Researcher: An aspartate with a glutamate beside it makes an acidic spot at the end of a largely hydrophobic strand in our target, the ATP-binding protein of a Vibrio iron-siderophore uptake ABC transporter.

The target sequence is MVLAQQTPIVLLDEPTTYLDLAHQIDLLELLRTLNREQGHTIVAVLHDLNQACRYADHLIAFADGEIVAQGKPNTLISSDLVKQVFGLDSVIIEDPVSHTPMIVPRGNY

The starting minibinder is SEEIRRLLREALRGEPEAVAIMFVEELSREEFEDLGMLAAMRHALRIFERRARRNPRYRELAERMRRLYEEYRERVRRKRQ

Predicted starting complex, target first:
């Protein structure tokens, strides 16, 4: 019997931690290339919402032990969602490079 | 399922918010949820293992999460066949 080859799934937990910004971007670009060129399904846990919005094909927000939101960044991300899930008052603008959502925290200003 | 939720809630208490992202072309909603849950469980396991270095109660939590993670991962693998 010939076994069919399955698309590999790669799980990465905080792969950008301890990298400077340039190397974080290099890593995220590499992960995208692995998916686009070799068909790997890659799942990564990130803490940077704007990197997540720029690079994700699908984004999953997790809170209180459950998945509370998921979808494509352009459909999913709004100021209301960011407030509801992350407790952050923000303005959402368009990233001028990738045309994905960019979260701008309001803070006190 | 309830035990997983409780352990995830416990692990994430006091931790920075995190999101799972995927580089994929197309998966069903169930497949996205399964992979997201695996990522969350593995993240929680690493949190429990880190904490266990200073507090032995977290060793038991880490072991319980590890068993649940492996069982969940196996179920996901079977679905994908």
């Amino acid at each position: 019997m010939v076994l069919a080859q399955q698309t590999p799934i790669v799980l990465l937990d905080e792969p950008t931690t301890y990298l400077d910004l340039a190397h974080q971007i290099d890593l995220l670009e590499l992960l995208r290339t692995l998916n686009r060129e070799q068909g790997h399904t890659i799942v990564a846990v990130l803490h940077d919402l704007n990197q997540a919005c720029r690079y994700a094909d699908h984004l999953i927000a997790f809170a209180d032990g459950e998945i509370v939101a998921q979808g494509k960044p352009n459909t999913l991300i709004s100021s209301d969602l960011v407030k509801q899930v992350f407790g952050l008052d923000s303005v959402i603008i368009e990233d001028p490079v990738s045309h994905t959502p960019m979260i701008v925290p309001r803070g006190n200003y | 399922s309830e035990e997983i939720r409780r352990l995830l809630r416990e692990a994430l208490r006091g931790e920075p918010e995190a999101v799972a992202i995927m580089f994929v072309e197309e998966l069903s909603r169930e497949e996205f949820e399964d992979l997201g849950m695996l990522a969350a469980m593995r993240h929680a396991l690493r949190i429990f293992e880190r904490r266990a270095r200073r507090n032995p109660r977290y060793r038991e939590l880490a072991e319980r999460m590890r068993r649940l993670y492996e069982e969940y991962r196996e179920r996901v693998r079977r679905k994908r066949q």

How do they fit together?

Modeller: Every structure and outcome here is a computed prediction about the interface, not a measurement. The binder's strand, Val19 to Met22, pairs with target backbone on both sides, while its second helix reaches that aspartate, Asp13.

Researcher: The first step is Leu8Ser with Glu33Thr. The binder's Leu8 rests against target Gly65, while Glu33 touches target Ile67 and hydrogen-bonds to Gln70. What happens?

Modeller: Predicted affinity is far lower, and the complex has no reliable arrangement. The shorter side chains may fall short of their partners, though neither can be blamed individually.

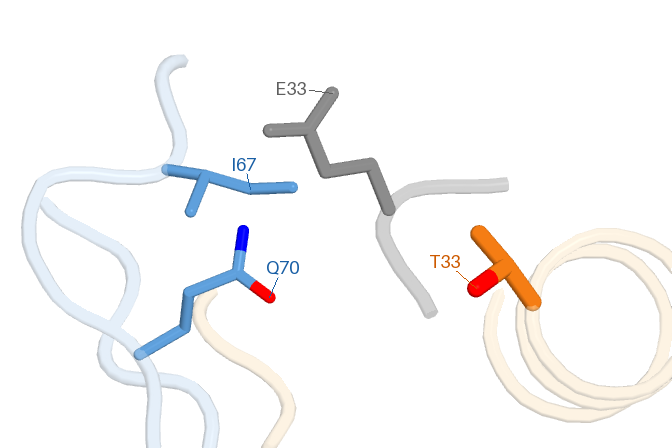
Glu33Thr overlaid on the earlier pose near target Ile67 and Gln70, with the old side chain gray, the new one orange and target residues blue. The close-ups each come from a single predicted structure, whose polar contacts are dashed; the discussion ignores those that don't recur across predictions.

Researcher: What about Arg42Tyr? The arginine only grazes target Leu11 and Asp13.

Modeller: Computed binding is about unchanged, so the starting design remains the current lead. Tyrosine settles against both, and binder Tyr69 reaches Leu11. Lost contacts with target Ile67, Phe62 and Glu14 may cancel those gains.

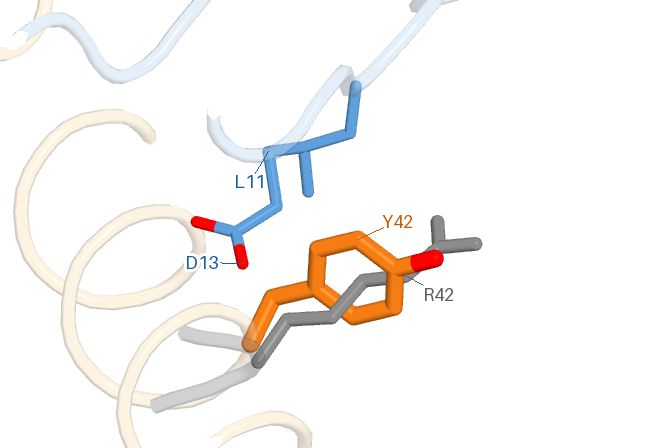
Arg42Tyr beside target Leu11 and Asp13.

Researcher: Next, Leu8Tyr comes with Ile21Leu. Leu8 meets target Gly65; Ile21 bonds to the backbone of target Ala44 and nestles among Leu46, Ala52 and Ala56.

Modeller: The variant is much less likely to bind, by the model, which cannot place it with confidence. A bulky ring or altered branching might spoil the fit.

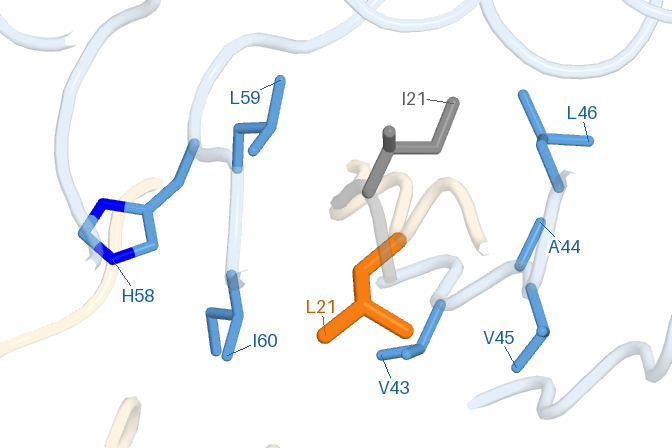
Ile21Leu overlaid on the earlier pose near target Ala44, Leu46 and Leu59.

Researcher: And Ala20Thr alone? The alanine makes a backbone hydrogen bond with target Ile60.

Modeller: It is predicted to bind better and becomes the current lead. The bond persists and nothing new appears, so contacts don't explain the gain. Threonine branches at its beta carbon, which may favor the strand shape needed for pairing.

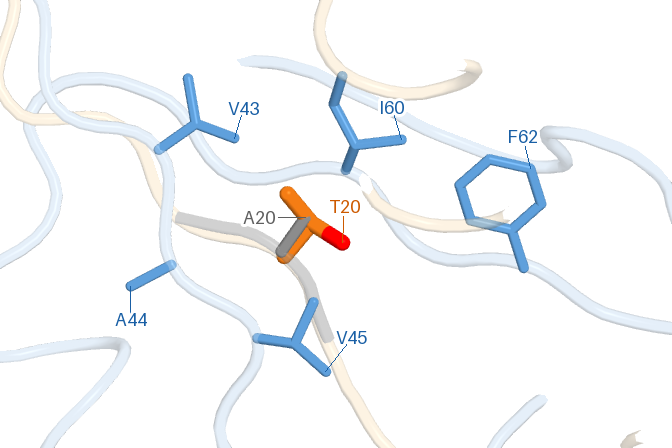
Ala20Thr among target Val43, Val45, Ile60 and Phe62.

Researcher: Take Ala18Val with Ala39Gly. Ala18 lightly brushes target Val45, Leu46, His47 and Phe86, and Ala39 brushes Leu11, Val43 and Val45.

Modeller: Computed binding goes down sharply, with no dependable docking. Valine could crowd the loop leading into the strand, or glycine could loosen the second helix.

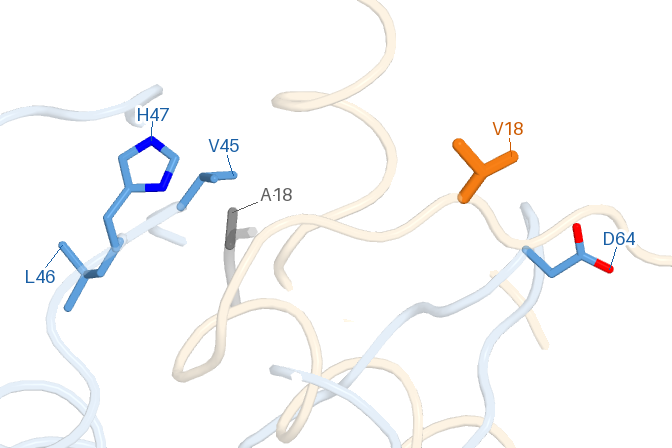
Ala18Val overlaid on the earlier pose near target Val45, Leu46 and His47.

Researcher: How does Leu8Gly with Arg46Val fare? Leu8 lies against target Gly65, and Arg46 forms a salt bridge and a backbone hydrogen bond with target Asp13.

Modeller: That is a far poorer predicted binder. Glycine keeps no consistent contact, and valine scarcely reaches Asp13. Binder Arg5 also leaves target Gly65, and Arg9 loses its salt bridge to target Asp64. Both helices probably lose anchorage.

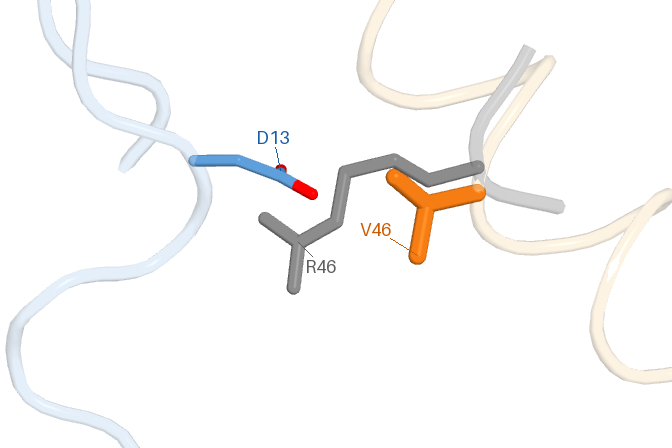
Arg46Val beside target Asp13.

Researcher: Now consider Thr20Ile with Ile21Ala. Thr20 pairs with target Ile60; Ile21 pairs with Ala44 and touches Leu46, Ala52 and Ala56.

Modeller: Predicted affinity is higher, and both replacements enter the current lead. The backbone bonds survive. Ile20 adds contact with target Phe62, Ala21 retains Leu46 but gives up Ala52 and Ala56, and binder Met22 gains target His58. Covering the phenylalanine may help, or the smaller alanine may let the strand sit more comfortably.

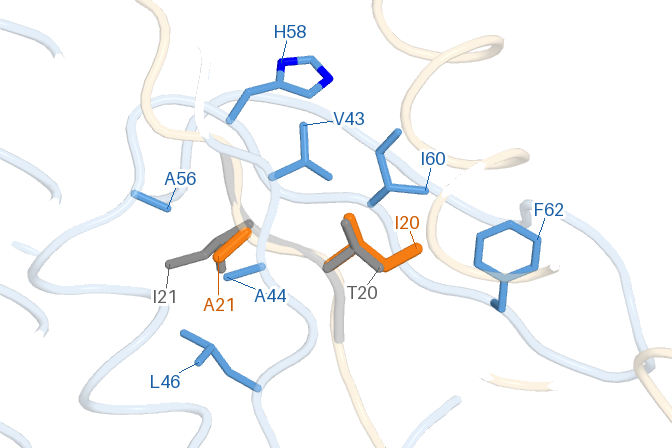
Thr20Ile and Ile21Ala with target Ala44, Leu46, Ile60 and Phe62.

Researcher: Suppose we make Ala21Trp and Met37Trp. Ala21 touches target Leu46 and pairs with Ala44, while Met37 leans on target Phe62.

Modeller: The design is predicted to bind much worse. Trp21 adds target Leu28, Ala52 and Ala56, Trp37 adds Ile67, and binder Arg42 gains Leu11. Yet the first helix loses its hold on target Gly65 and its salt bridge to Asp64, suggesting that the large rings shift the binder.

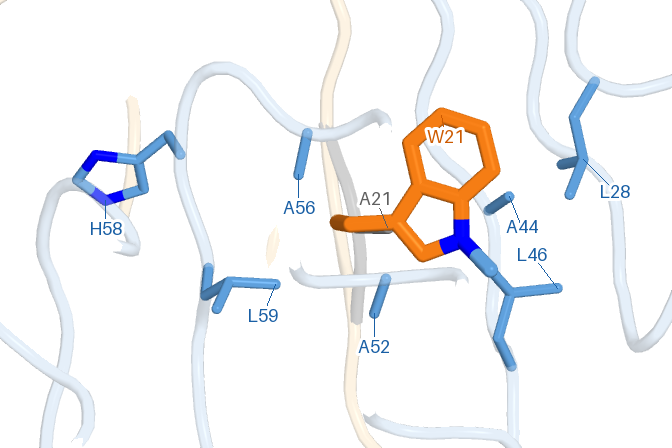
Ala21Trp among target Leu28, Leu46, Ala52 and Ala56.

Researcher: What of Ala21Asn by itself, replacing that same alanine beside target Ala44 and Leu46?

Modeller: Predicted affinity is drastically lower, and no trustworthy complex emerges. The surroundings are hydrophobic, so an amide would probably be buried without hydrogen-bond partners.

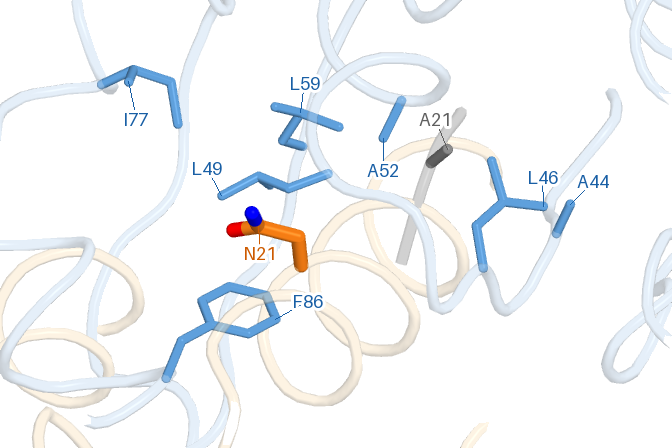
Ala21Asn overlaid on the earlier pose near target Ala44, Leu46 and Leu59.

Researcher: Another step joins Glu33Gln and Arg42Ile. Glu33 contacts target Ile67 and Gln70; Arg42 skims target Leu11 and Asp13.

Modeller: By the model, this is far less likely to bind, and its position is uncertain. Each replacement removes a charge from the second helix, which might disturb it, but their effects can't be separated.

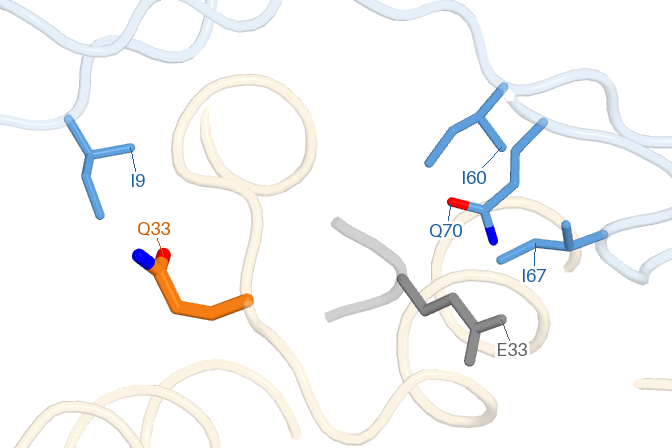
Glu33Gln overlaid on the earlier pose near target Ile67 and Gln70.

Researcher: And Leu35Tyr with Tyr69Leu? Leu35 sits against target Ile9 and Val43, while Tyr69 just reaches target Leu11.

Modeller: Computed binding goes down steeply, leaving no credible placement. Tyrosine may be too large for that hydrophobic patch, or losing the ring at 69 may unsettle the binder's helices.

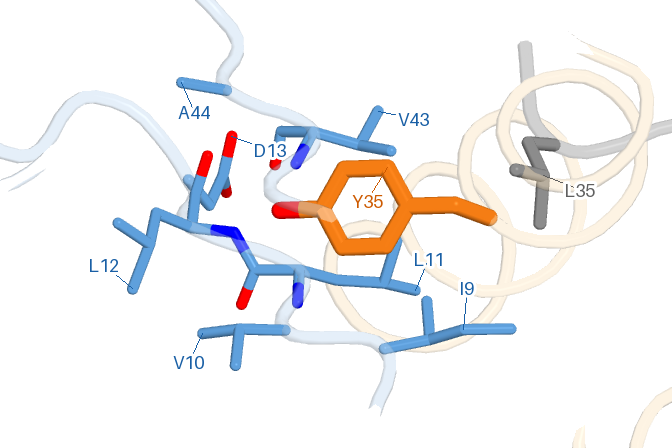
Leu35Tyr overlaid on the earlier pose near target Ile9, Leu11 and Val43.

Researcher: Then comes Arg9Ile with Met22Leu. Arg9 forms a salt bridge with target Asp64. Met22 touches target Val43, His58 and Ile60, and bonds to the backbone of Asp57 and His58.

Modeller: Predicted affinity hardly moves, and neither replacement is kept. Leucine preserves methionine's contacts, while Ile9 touches Asp64 without the charge pairing. Binder Glu25 gains target Arg36 but approaches the similarly charged Asp57. The salt bridge may be dispensable, or its loss offset.

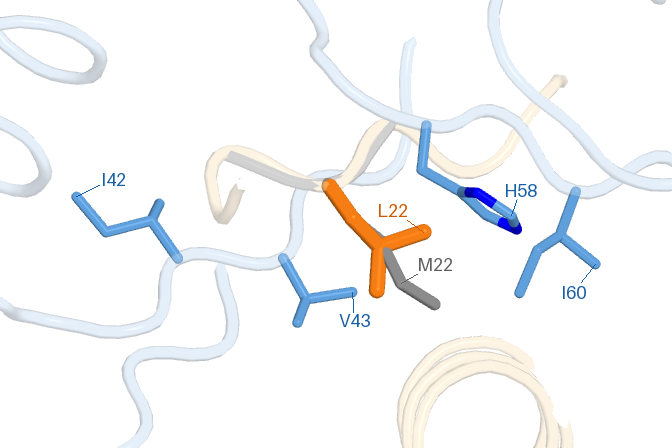
Met22Leu among target Val43, His58 and Ile60.

Researcher: What follows from Arg29Ala with Glu33Asp? Both old residues meet target Gln70, and Glu33 also touches Ile67.

Modeller: It is a much poorer predicted binder, with no well-defined pose. Aspartate keeps the charge but shortens the side chain, and alanine is shorter still, so reach toward Gln70 may matter.

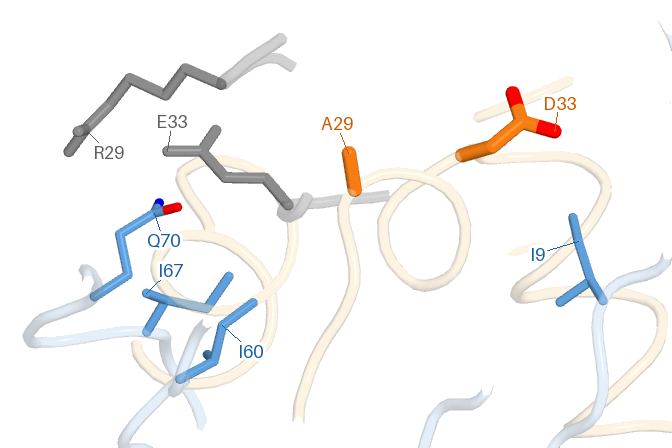
Arg29Ala and Glu33Asp overlaid on the earlier pose near target Ile67 and Gln70.

Researcher: Consider Leu12Phe with Met22Ile. Leu12 has no lasting target contact, while Met22 lies against target Val43, His58 and Ile60 and pairs with Asp57 and His58.

Modeller: Computed binding goes up, and the current lead takes both. Ile22 keeps those contacts, and Phe12 grazes target Phe62. Binder Leu8 gains Phe62 too, Val19 gains target Leu46, and Glu25 gains target Arg36. Beta branching may steady the strand, or the ring may help seat the first helix.

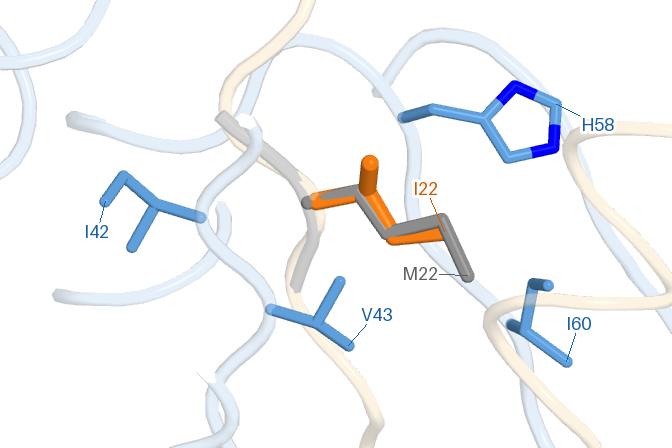
Met22Ile among target Val43, His58 and Ile60.

Researcher: How about Ile20Gly with Phe23Pro? Ile20 pairs with target Ile60 and touches Phe62. Phe23 contacts target Leu31, Arg32, Ile42 and Tyr55, its backbone bonding to Asn35 and Ile42.

Modeller: This is predicted to bind far worse, and the model finds no convincing fit. Glycine makes strands flexible, and proline lacks both the aromatic ring and a backbone NH, so either could undermine the pairing.

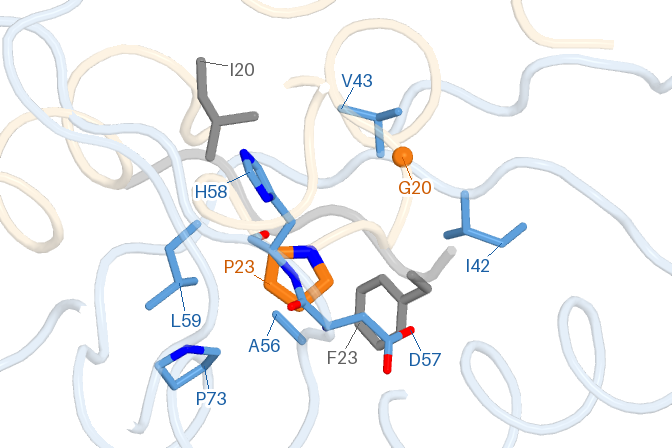
Ile20Gly and Phe23Pro overlaid on the earlier pose near target Ile42, Val43 and His58.

Researcher: And Val24His? The valine touches target Thr41, and its backbone bonds to Asp57.

Modeller: Predicted affinity stays roughly level, so valine remains. Histidine keeps both contacts and adds a hydrogen bond to Thr41. That may be offset as binder Val19 loses side-chain contact with target Leu46, Leu35 leaves Thr41, and Glu26 loses its salt bridge to target Lys72.

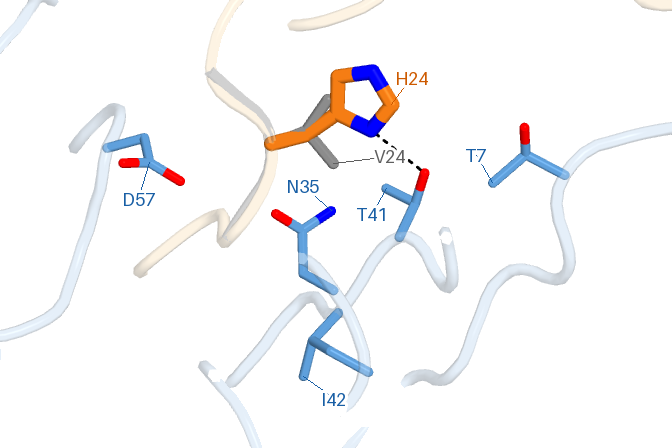
Val24His beside target Thr41 and Asp57.

Researcher: Which design comes out best overall?

Modeller: The one carrying Leu12Phe, Ala20Ile, Ile21Ala and Met22Ile. Its predicted affinity is far higher than at the start, and its interface is confidently modelled.

Its sequence is SEEIRRLLREAFRGEPEAVIAIFVEELSREEFEDLGMLAAMRHALRIFERRARRNPRYRELAERMRRLYEEYRERVRRKRQ

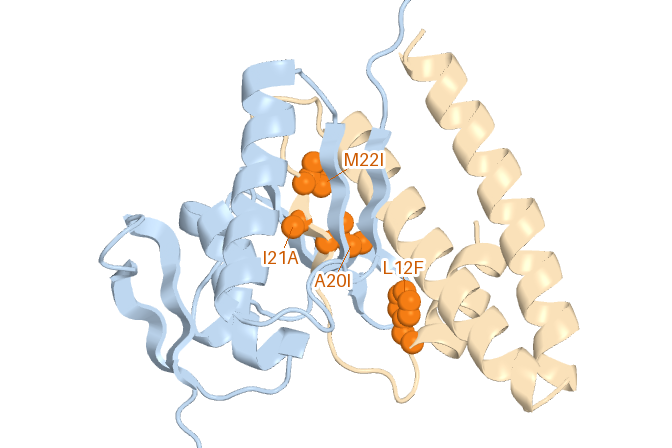
The whole final complex, with the target pale blue, the binder pale orange and side chains that differ from the start as orange spheres.

Researcher: So what does this target want from a binder?

Modeller: The predictions favor a strand whose backbone pairs with target Ile42, Ala44 and Leu46 on one side and Asp57, His58 and Ile60 on the other. They favor beta-branched residues at binder positions 20 and 22, a small nonpolar one at 21, and Phe23 against target Leu31 and Tyr55, though only threonine at 20 shows a gain in isolation.

Around the strand, the best design keeps binder Leu8, Ile20 and Met37 against target Phe62, Leu35 against Ile9 and Val43, Glu33 reaching Gln70, and Arg46 facing Asp13 and Glu14. The clearest thing to avoid is asparagine at 21. Paired replacements also caution against tryptophans at 21 and 37, glycine or proline along the pairing segment, and changes at 8 or 33. Extra contacts alone are a poor guide when they come at the expense of existing ones.